Q: How does a nanobody grip a site crowded with glutamates, lysines and glutamines, where water competes for every polar group and only a few side chains are hydrophobic? The target is a thioredoxin-like fold domain-containing protein from unclassified Deltaproteobacteria.

Target sequence: MSIEIIILTAPGCTTCGQAKATVQKVVEQGRQEFPGLSYRTVDVAESPEIGTQYGVLSTPAIIINDTLAFRGVPKEKALIKKLESLCM

Starting nanobody: QVQLQESGGGLVQPGGSLRLSCAASGTDDFDGLLGWYRQAPGKERELVASITSDGRTRYAESVEGRFTISRDNVKNTLYLQMNSLKPEDTAMYYCRDIFSNSWGQGTQVTVSS

Here is the predicted structure of the unmutated complex.
Amino acid sequence: MSIEIIILTAPGCTTCGQAKATVQKVVEQGRQEFPGLSYRTVDVAESPEIGTQYGVLSTPAIIINDTLAFRGVPKEKALIKKLESLCM
Amino acid sequence: QVQLQESGGGLVQPGGSLRLSCAASGTDDFDGLLGWYRQAPGKERELVASITSDGRTRYAESVEGRFTISRDNVKNTLYLQMNSLKPEDTAMYYCRDIFSNSWGQGTQVTVSS
């Protein structure tokens, strides 16, 4: 099963770097445990329909497999636990 | 910071069994996603088994049906029961706390007649 994490960002988002760093760390460290795990960043100013589709009012936000999973910077443990529920 | 110590390795004949333990020390949580890994000479370290915080398990195809991962969250200990051991299971075995990216020092398992 593949799992895609989408990090929603915006210009002027002061915490979006933290969100990206957290997701990147988890994806890199968990590659064997979560095969097919990938991530990408989407700027909502460039693609505003994605924010509307998921009901995102502020950035950062984390979409996992078509579901809004986190508002704000995710805690690392919470992100891992969400991935466990989706993959395992 | 968590410190991990593996034990229970040794020399065993083919078909034998060993039980590995991984004890966590320090004040950190040992309640997340945990795994056992092994590294044979000249090979990359590979995942053998993993266990989630709520006890769901996953195994490498080469060990499924023979190995059992388990955890005791009260004792902060991770286990690997290895049955029906084969010479190809010979490796240094490591435990890992994926949240902290912490590794133990390893315990050697040697399966030889």
């Amino acid at each position: 099963m593949s799992i895609e994490i989408i990090i929603l960002t915006a210009p002027g988002c002061t915490t979006c770097g933290q969100a990206k760093a957290t997701v990147q760390k988890v994806v890199e460290q968990g590659r064997q445990e979560f095969p097919g795990l990938s991530y990408r960043t989407v700027d909502v100013a460039e693609s505003p329909e994605i924010g509307t589709q998921y009901g995102v009012l502020s950035t950062p936000a984390i979409i996992i497999n078509d579901t809004l999973a986190f508002r704000g910077v995710p805690k690392e443990k919470a992100l891992i636990k969400k991935l466990e529920s989706l993959c395992m | 910071q968590v410190q991990l110590q593996e034990s229970g390795g040794g020399l065993v004949q083919p078909g034998g069994s060993l039980r590995l333990s991984c004890a966590a020390s320090g004040t950190d949580d040992f309640d997340g996603l945990l795994g056992w890994y092994r590294q044979a000479p000249g090979k990359e370290r590979e995942l053998v088994a993993s266990i989630t915080s709520d006890g769901r398990t996953r195994y490498a195809e080469s060990v499924e049906g023979r190995f059992t991962i388990s955890r005791d969250n009260v004792k902060n200990t991770l286990y690997l029961q290895m049955n029906s051991l084969k010479p190809e299971d010979t490796a240094m075995y490591y435990c890992r706390d994926i949240f902290s990216n912490s590794w133990g020092q390893g315990t050697q398992v040697t399966v030889s007649s």

A: In general, it has to cover the hydrophobic patches while giving partners to the polar groups it buries. Every structure here, and every gain or loss in binding, is a computed prediction that no experiment has checked. Numbering runs sequentially along each chain, without an antibody scheme, and all changes are in the binder.

Q: What does p.Arg56Leu do in CDR2?

A: This mutant is expected to be a weaker binder, so the start remains the reference, meaning the best design so far. The change removes a positive charge, but neither design has a reliable placement on the target, so contacts cannot explain the result.

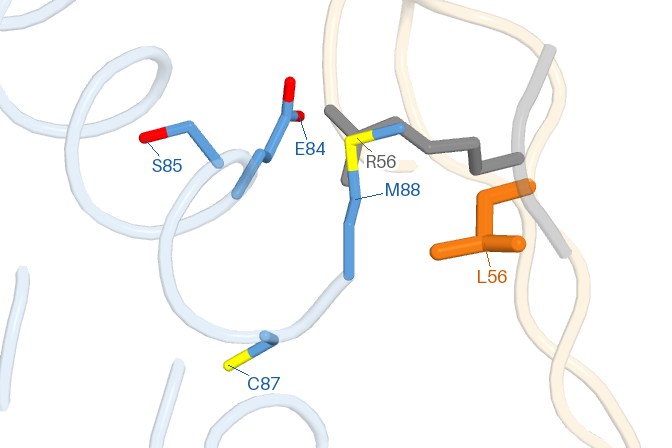
The p.Arg56Leu site, with the old side chain gray, the new one orange, and target Glu84, Ser85, Cys87 and Met88 blue. Throughout, dashed lines are the polar contacts of just the one model drawn; some don't hold up in repeat predictions, and the text doesn't count them.

Q: And p.Arg96Tyr, in CDR3?

A: A weaker binder is expected here too, and Arg96 stays. A neutral aromatic ring replaces a flexible cation, but the binding geometry remains too uncertain to interpret.

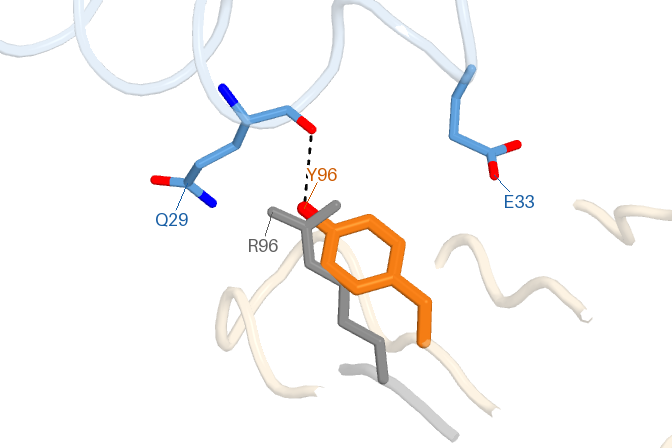
The change p.Arg96Tyr beside target Gln29 and Glu33.

Q: How does p.Thr52Ser fare in CDR2?

A: It is expected to be a stronger binder and becomes the reference. The nanobody now has a well-defined placement, with Ser52 against target Glu84 and Met88. Serine keeps threonine's hydroxyl but lacks its methyl group, so the smaller residue may let the loop settle against the end of the target helix.

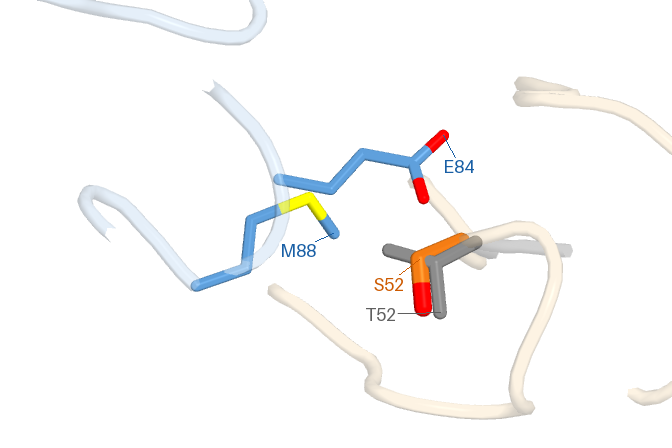
Target Glu84 and Met88 around p.Thr52Ser.

Q: What about its neighbour, with p.Ser53Asn?

A: That mutant is expected to bind more weakly and is set aside. Ser53 hydrogen-bonds to target Glu84 through both backbone and side chain, whereas asparagine leaves the complex uncertain. An amide can also donate hydrogen bonds, but its longer reach may not fit here.

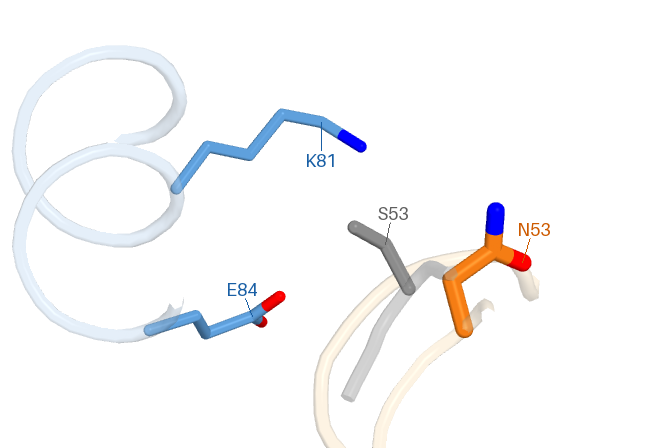
The change p.Ser53Asn with target Lys81 and Glu84.

Q: What happens with p.Arg56Tyr?

A: The expectation is a much weaker binder. In the reference, Arg56 lies against target Ser85 and Met88, while the mutant has no dependable placement. Since leucine also does poorly, arginine's charge or flexible length probably matters, and it is retained.

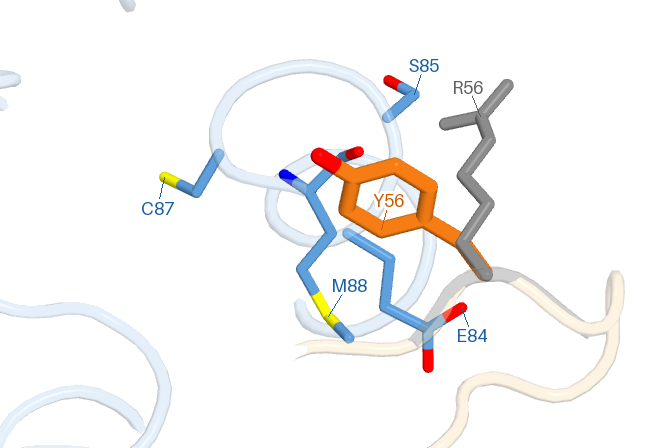
The p.Arg56Tyr mutant laid onto the earlier design's pose, with target Glu84, Ser85, Cys87 and Met88.

Q: And p.Arg96Gln?

A: It too is expected to be a far weaker binder. Arg96 forms a salt bridge with target Glu33 and a hydrogen bond to the backbone of target Gln29. With glutamine, no clear binding mode emerges. Being shorter and neutral, it cannot supply the ion pair, which plausibly contributes to the loss.

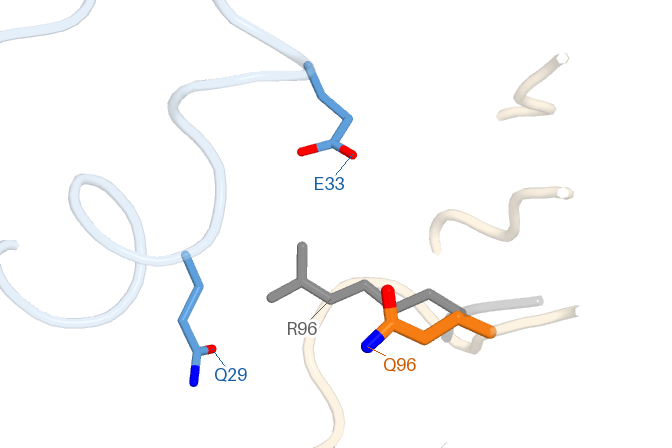
Target Gln29 and Glu33 near p.Arg96Gln.

Q: In CDR1, what comes of p.Leu33Ile?

A: Weaker binding is expected, so leucine stays. The binder's Leu33 nestles among target Glu33, Phe34, Ile80 and Met88, a largely hydrophobic cluster, but the mutant cannot be placed reliably. Isoleucine is the same size and branches closer to the backbone, which suggests a problem of shape.

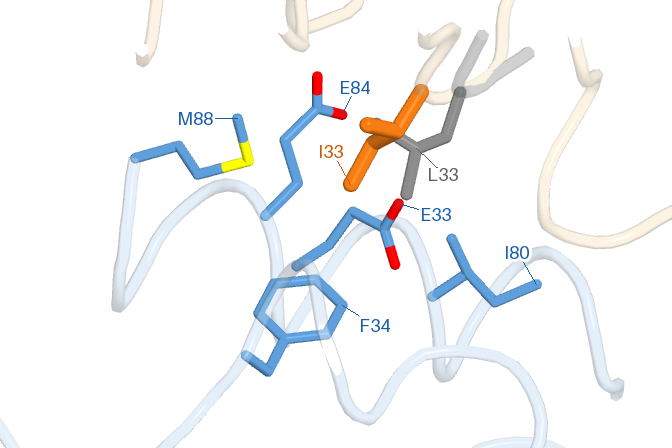
The change p.Leu33Ile among target Glu33, Phe34, Ile80, Glu84 and Met88.

Q: How about p.Ser53Asp?

A: This is expected to be a weaker binder than the reference. Serine's hydrogen bonding to target Glu84 gives way to an ill-defined complex. Aspartate would put a negative charge where a donor faces a carboxylate, so repulsion is a likely cause.

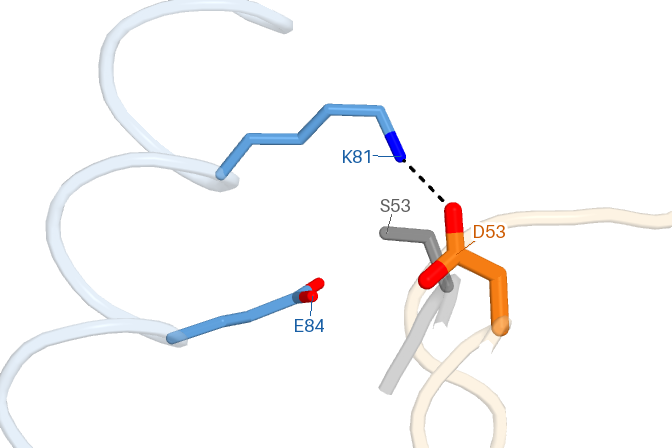
The change p.Ser53Asp beside target Lys81 and Glu84.

Q: What does p.Phe99Tyr do in CDR3?

A: The mutant is expected to be a stronger binder, and the change joins p.Thr52Ser in the reference. Phe99 rests on target Glu76, Lys77 and Ile80. Tyr99 covers Lys77, Ile80, Lys81 and Glu84 on that helix and hydrogen-bonds to Glu84, so the added hydroxyl may anchor the ring.

Elsewhere, binder Tyr37 meets target Glu33, and Arg56 gains a hydrogen bond to the backbone of target Met88. In exchange, binder Asp31 loses its salt bridge with target Lys77, and Leu33 stops packing against target Glu33 and Ile80.

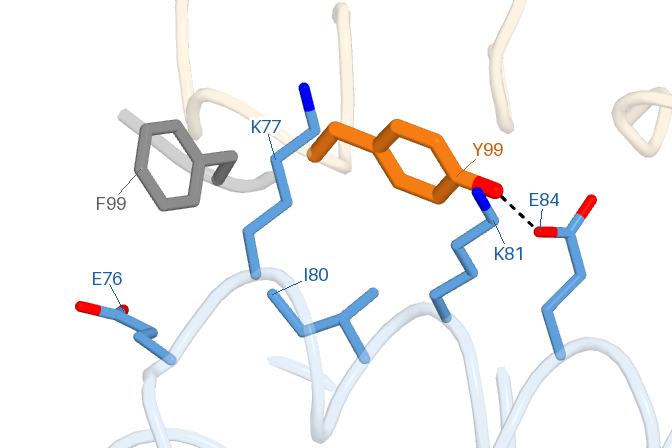
Target Glu76, Lys77, Ile80, Lys81 and Glu84 around p.Phe99Tyr.

Q: And p.Asn101Gly, further along that loop?

A: A weaker binder is expected, and the change is dropped. Either residue only grazes target Gln29, so the local contact explains little. Binder Leu33 gains packing on target Glu33 and Glu84, but Tyr37's packing and Arg96's salt bridge with that Glu33 disappear, as does Tyr99's contact with target Lys81. Glycine may loosen the loop.

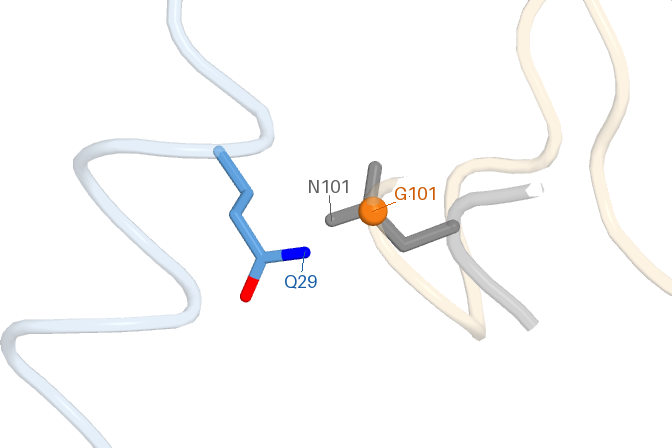
The change p.Asn101Gly near target Gln29.

Q: How does p.Leu33Ile behave with Tyr99 present?

A: Again it is expected to be a weaker binder. Leucine contacts target Phe34 and Met88, and isoleucine keeps these while adding target Glu84. The contacts do not account for the loss, but leucine is favored in both backgrounds.

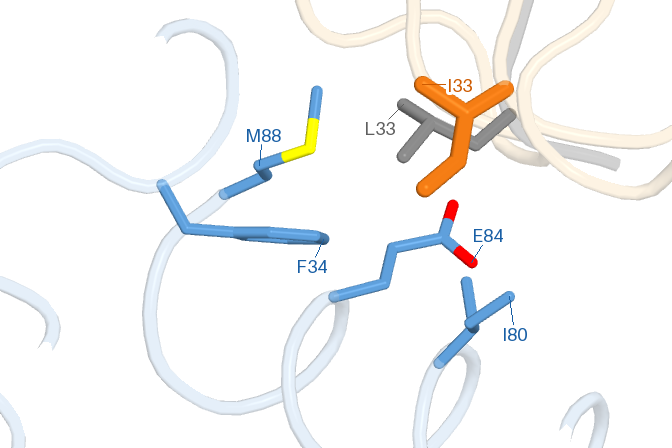
The change p.Leu33Ile with target Phe34, Ile80, Glu84 and Met88.

Q: What is the effect of p.Ser53Leu?

A: A much weaker binder is expected. Leucine has no hydroxyl to offer target Glu84, and the mutant lacks a trustworthy placement. Asparagine, aspartate and leucine are all larger than serine and all fare worse, which points to a need for a small hydrogen-bond donor.

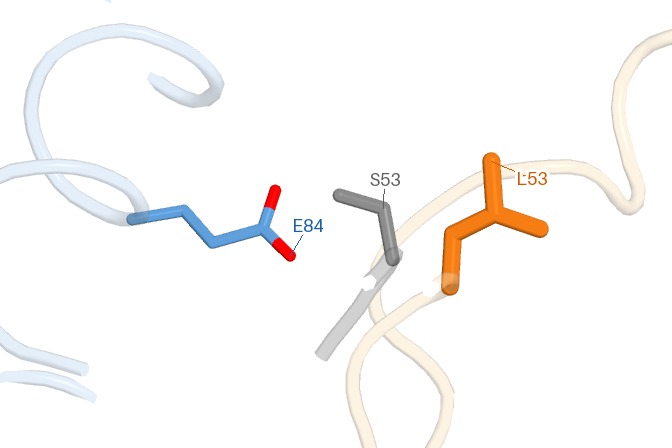
Target Glu84 next to p.Ser53Leu.

Q: What about p.Ile98Gly in CDR3?

A: It is expected to be a comparable binder, and the reference stands. Ile98 leans on target Glu33, while glycine merely brushes target Ile80. Binder Tyr99 loses its packing on target Lys81, but Leu33 picks up target Glu33, Ile80 and Glu84, perhaps making up for the missing side chain.

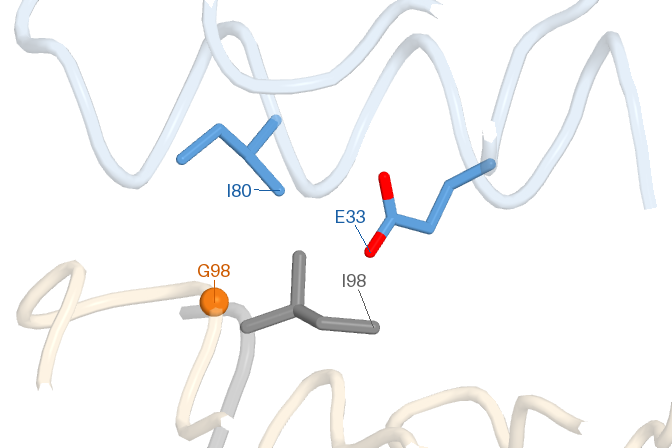
The change p.Ile98Gly with target Glu33 and Ile80.

Q: And p.Asn101Thr?

A: This mutant is expected to bind more weakly, so Asn101 remains. Asparagine's faint contact with target Gln29 hardly explains why threonine leaves the complex unresolved. As glycine also loses ground, asparagine may help maintain the loop's shape.

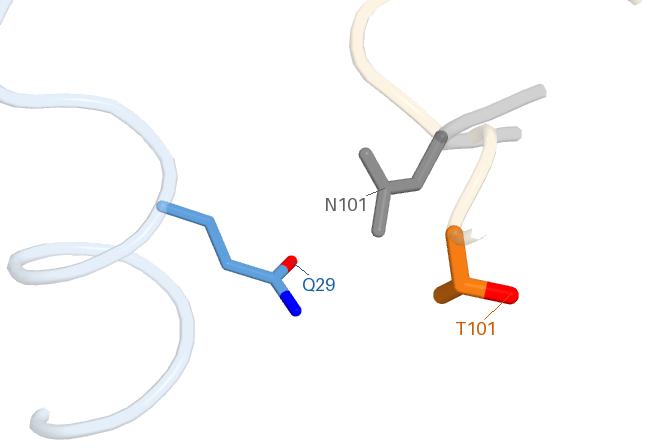
The p.Asn101Thr mutant laid onto the earlier design's pose, beside target Gln29.

Q: How does p.Tyr99Asp turn out?

A: It is expected to be a weaker binder and is not kept. Tyrosine's broad packing and its hydrogen bond to target Glu84 are replaced by glancing contacts with target Gln29, Glu76, Lys77 and Ile80. Binder Arg56 also loses its hydrogen bond to target Met88. The Asp31 salt bridge to target Lys77 returns, as does Leu33's packing on target Glu33 and Ile80, but these apparently cannot replace the ring.

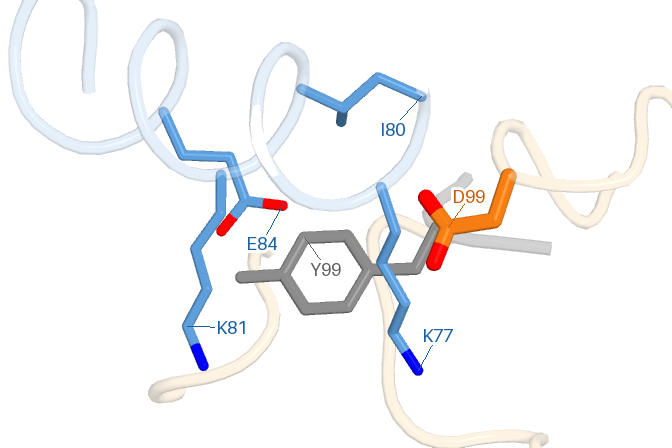
Target Lys77, Ile80, Lys81 and Glu84 around p.Tyr99Asp.

Q: What does p.Ser50Leu do in CDR2?

A: A stronger binder is expected, and this mutant becomes the reference. Ser50 scarcely reaches target Met88, whereas leucine presses against both it and target Glu33, probably filling space between the methionine and the glutamate's nonpolar stem. Binder Leu33 trades target Met88 for Glu84, and Ile98 loses its close contact with target Glu33.

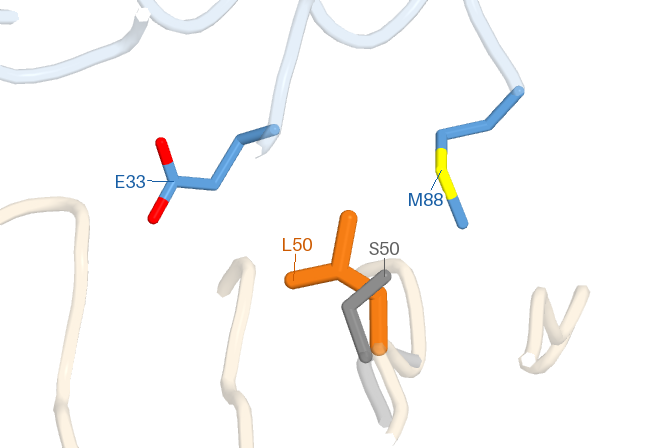
The change p.Ser50Leu with target Glu33 and Met88.

Q: And p.Ile98Leu?

A: This is expected to be a stronger binder and is carried forward. Ile98 now only skims target Glu33 and Ile80, while leucine packs against that glutamate. Binder Leu47 also gains contact with it, although Asp29 loses a salt bridge to target Lys77. Given glycine's earlier tie with isoleucine, the gain probably reflects leucine's shape more than bulk.

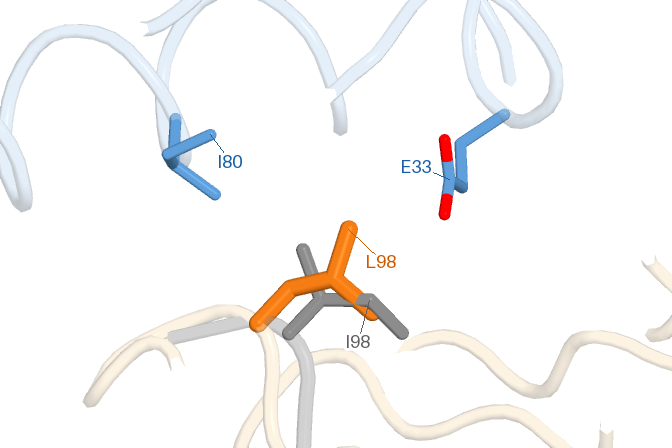
Target Glu33 and Ile80 beside p.Ile98Leu.

Q: What happens with p.Arg96Lys?

A: Binding is expected to be about the same, so the reference keeps arginine. Lysine makes no persistent target contact, giving up the salt bridge to target Glu33 and the hydrogen bond to the backbone of target Gln29. Binder Asn101 also loses a hydrogen bond that it makes to Gln29 in the reference. The contacts do not explain the tie, though the losses with tyrosine and glutamine in earlier backgrounds suggest that positive charge matters.

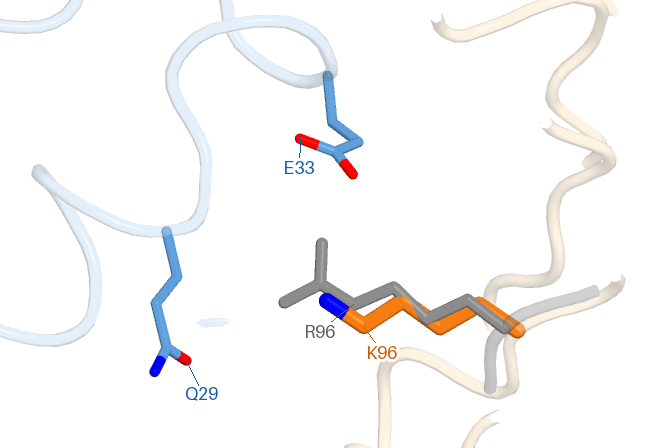
The change p.Arg96Lys near target Gln29 and Glu33.

Q: Which design is best overall?

A: The one carrying p.Ser50Leu + p.Thr52Ser + p.Ile98Leu + p.Phe99Tyr. It is expected to be a far stronger binder than the start, and its interface is modelled with confidence.

Final nanobody: QVQLQESGGGLVQPGGSLRLSCAASGTDDFDGLLGWYRQAPGKERELVALISSDGRTRYAESVEGRFTISRDNVKNTLYLQMNSLKPEDTAMYYCRDLYSNSWGQGTQVTVSS

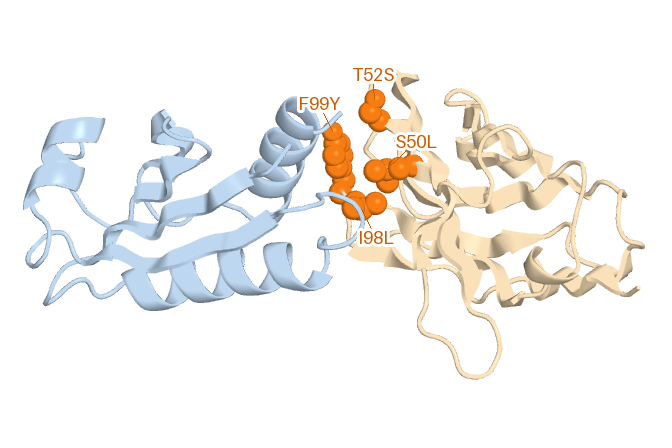
The whole final complex, with the target pale blue, the binder pale orange, and side chains that differ from the start as orange spheres.

Q: What does this target want from a binder?

A: The predictions favor surrounding target Glu33 and Glu84 with hydrogen-bond donors and close packing, while covering the nearby hydrophobic side chains. Around target Glu84 and Met88, that means small serines at binder positions 52 and 53, arginine at 56, and a tyrosine at 99 that lies along the helix. Leucines suit binder positions 33, 50 and 98, together covering target Glu33, Phe34, Glu84 and Met88.

Near target Gln29 and Glu33, they favor a positive residue at binder position 96 and asparagine at 101. Positions left unvaried also contribute contacts: framework Tyr37 hydrogen-bonds to target Glu33, the backbones of framework Arg45 and Leu47 to target Gln32, and CDR2 Arg58 to the target backbone at Gln32 and Glu33.

In the binder, the predictions argue against larger or acidic residues at 53, neutral replacements at 56 or 96, branching near the backbone at 33 or 52, glycine or threonine at 101, and trading the ring at 99 for a short acid.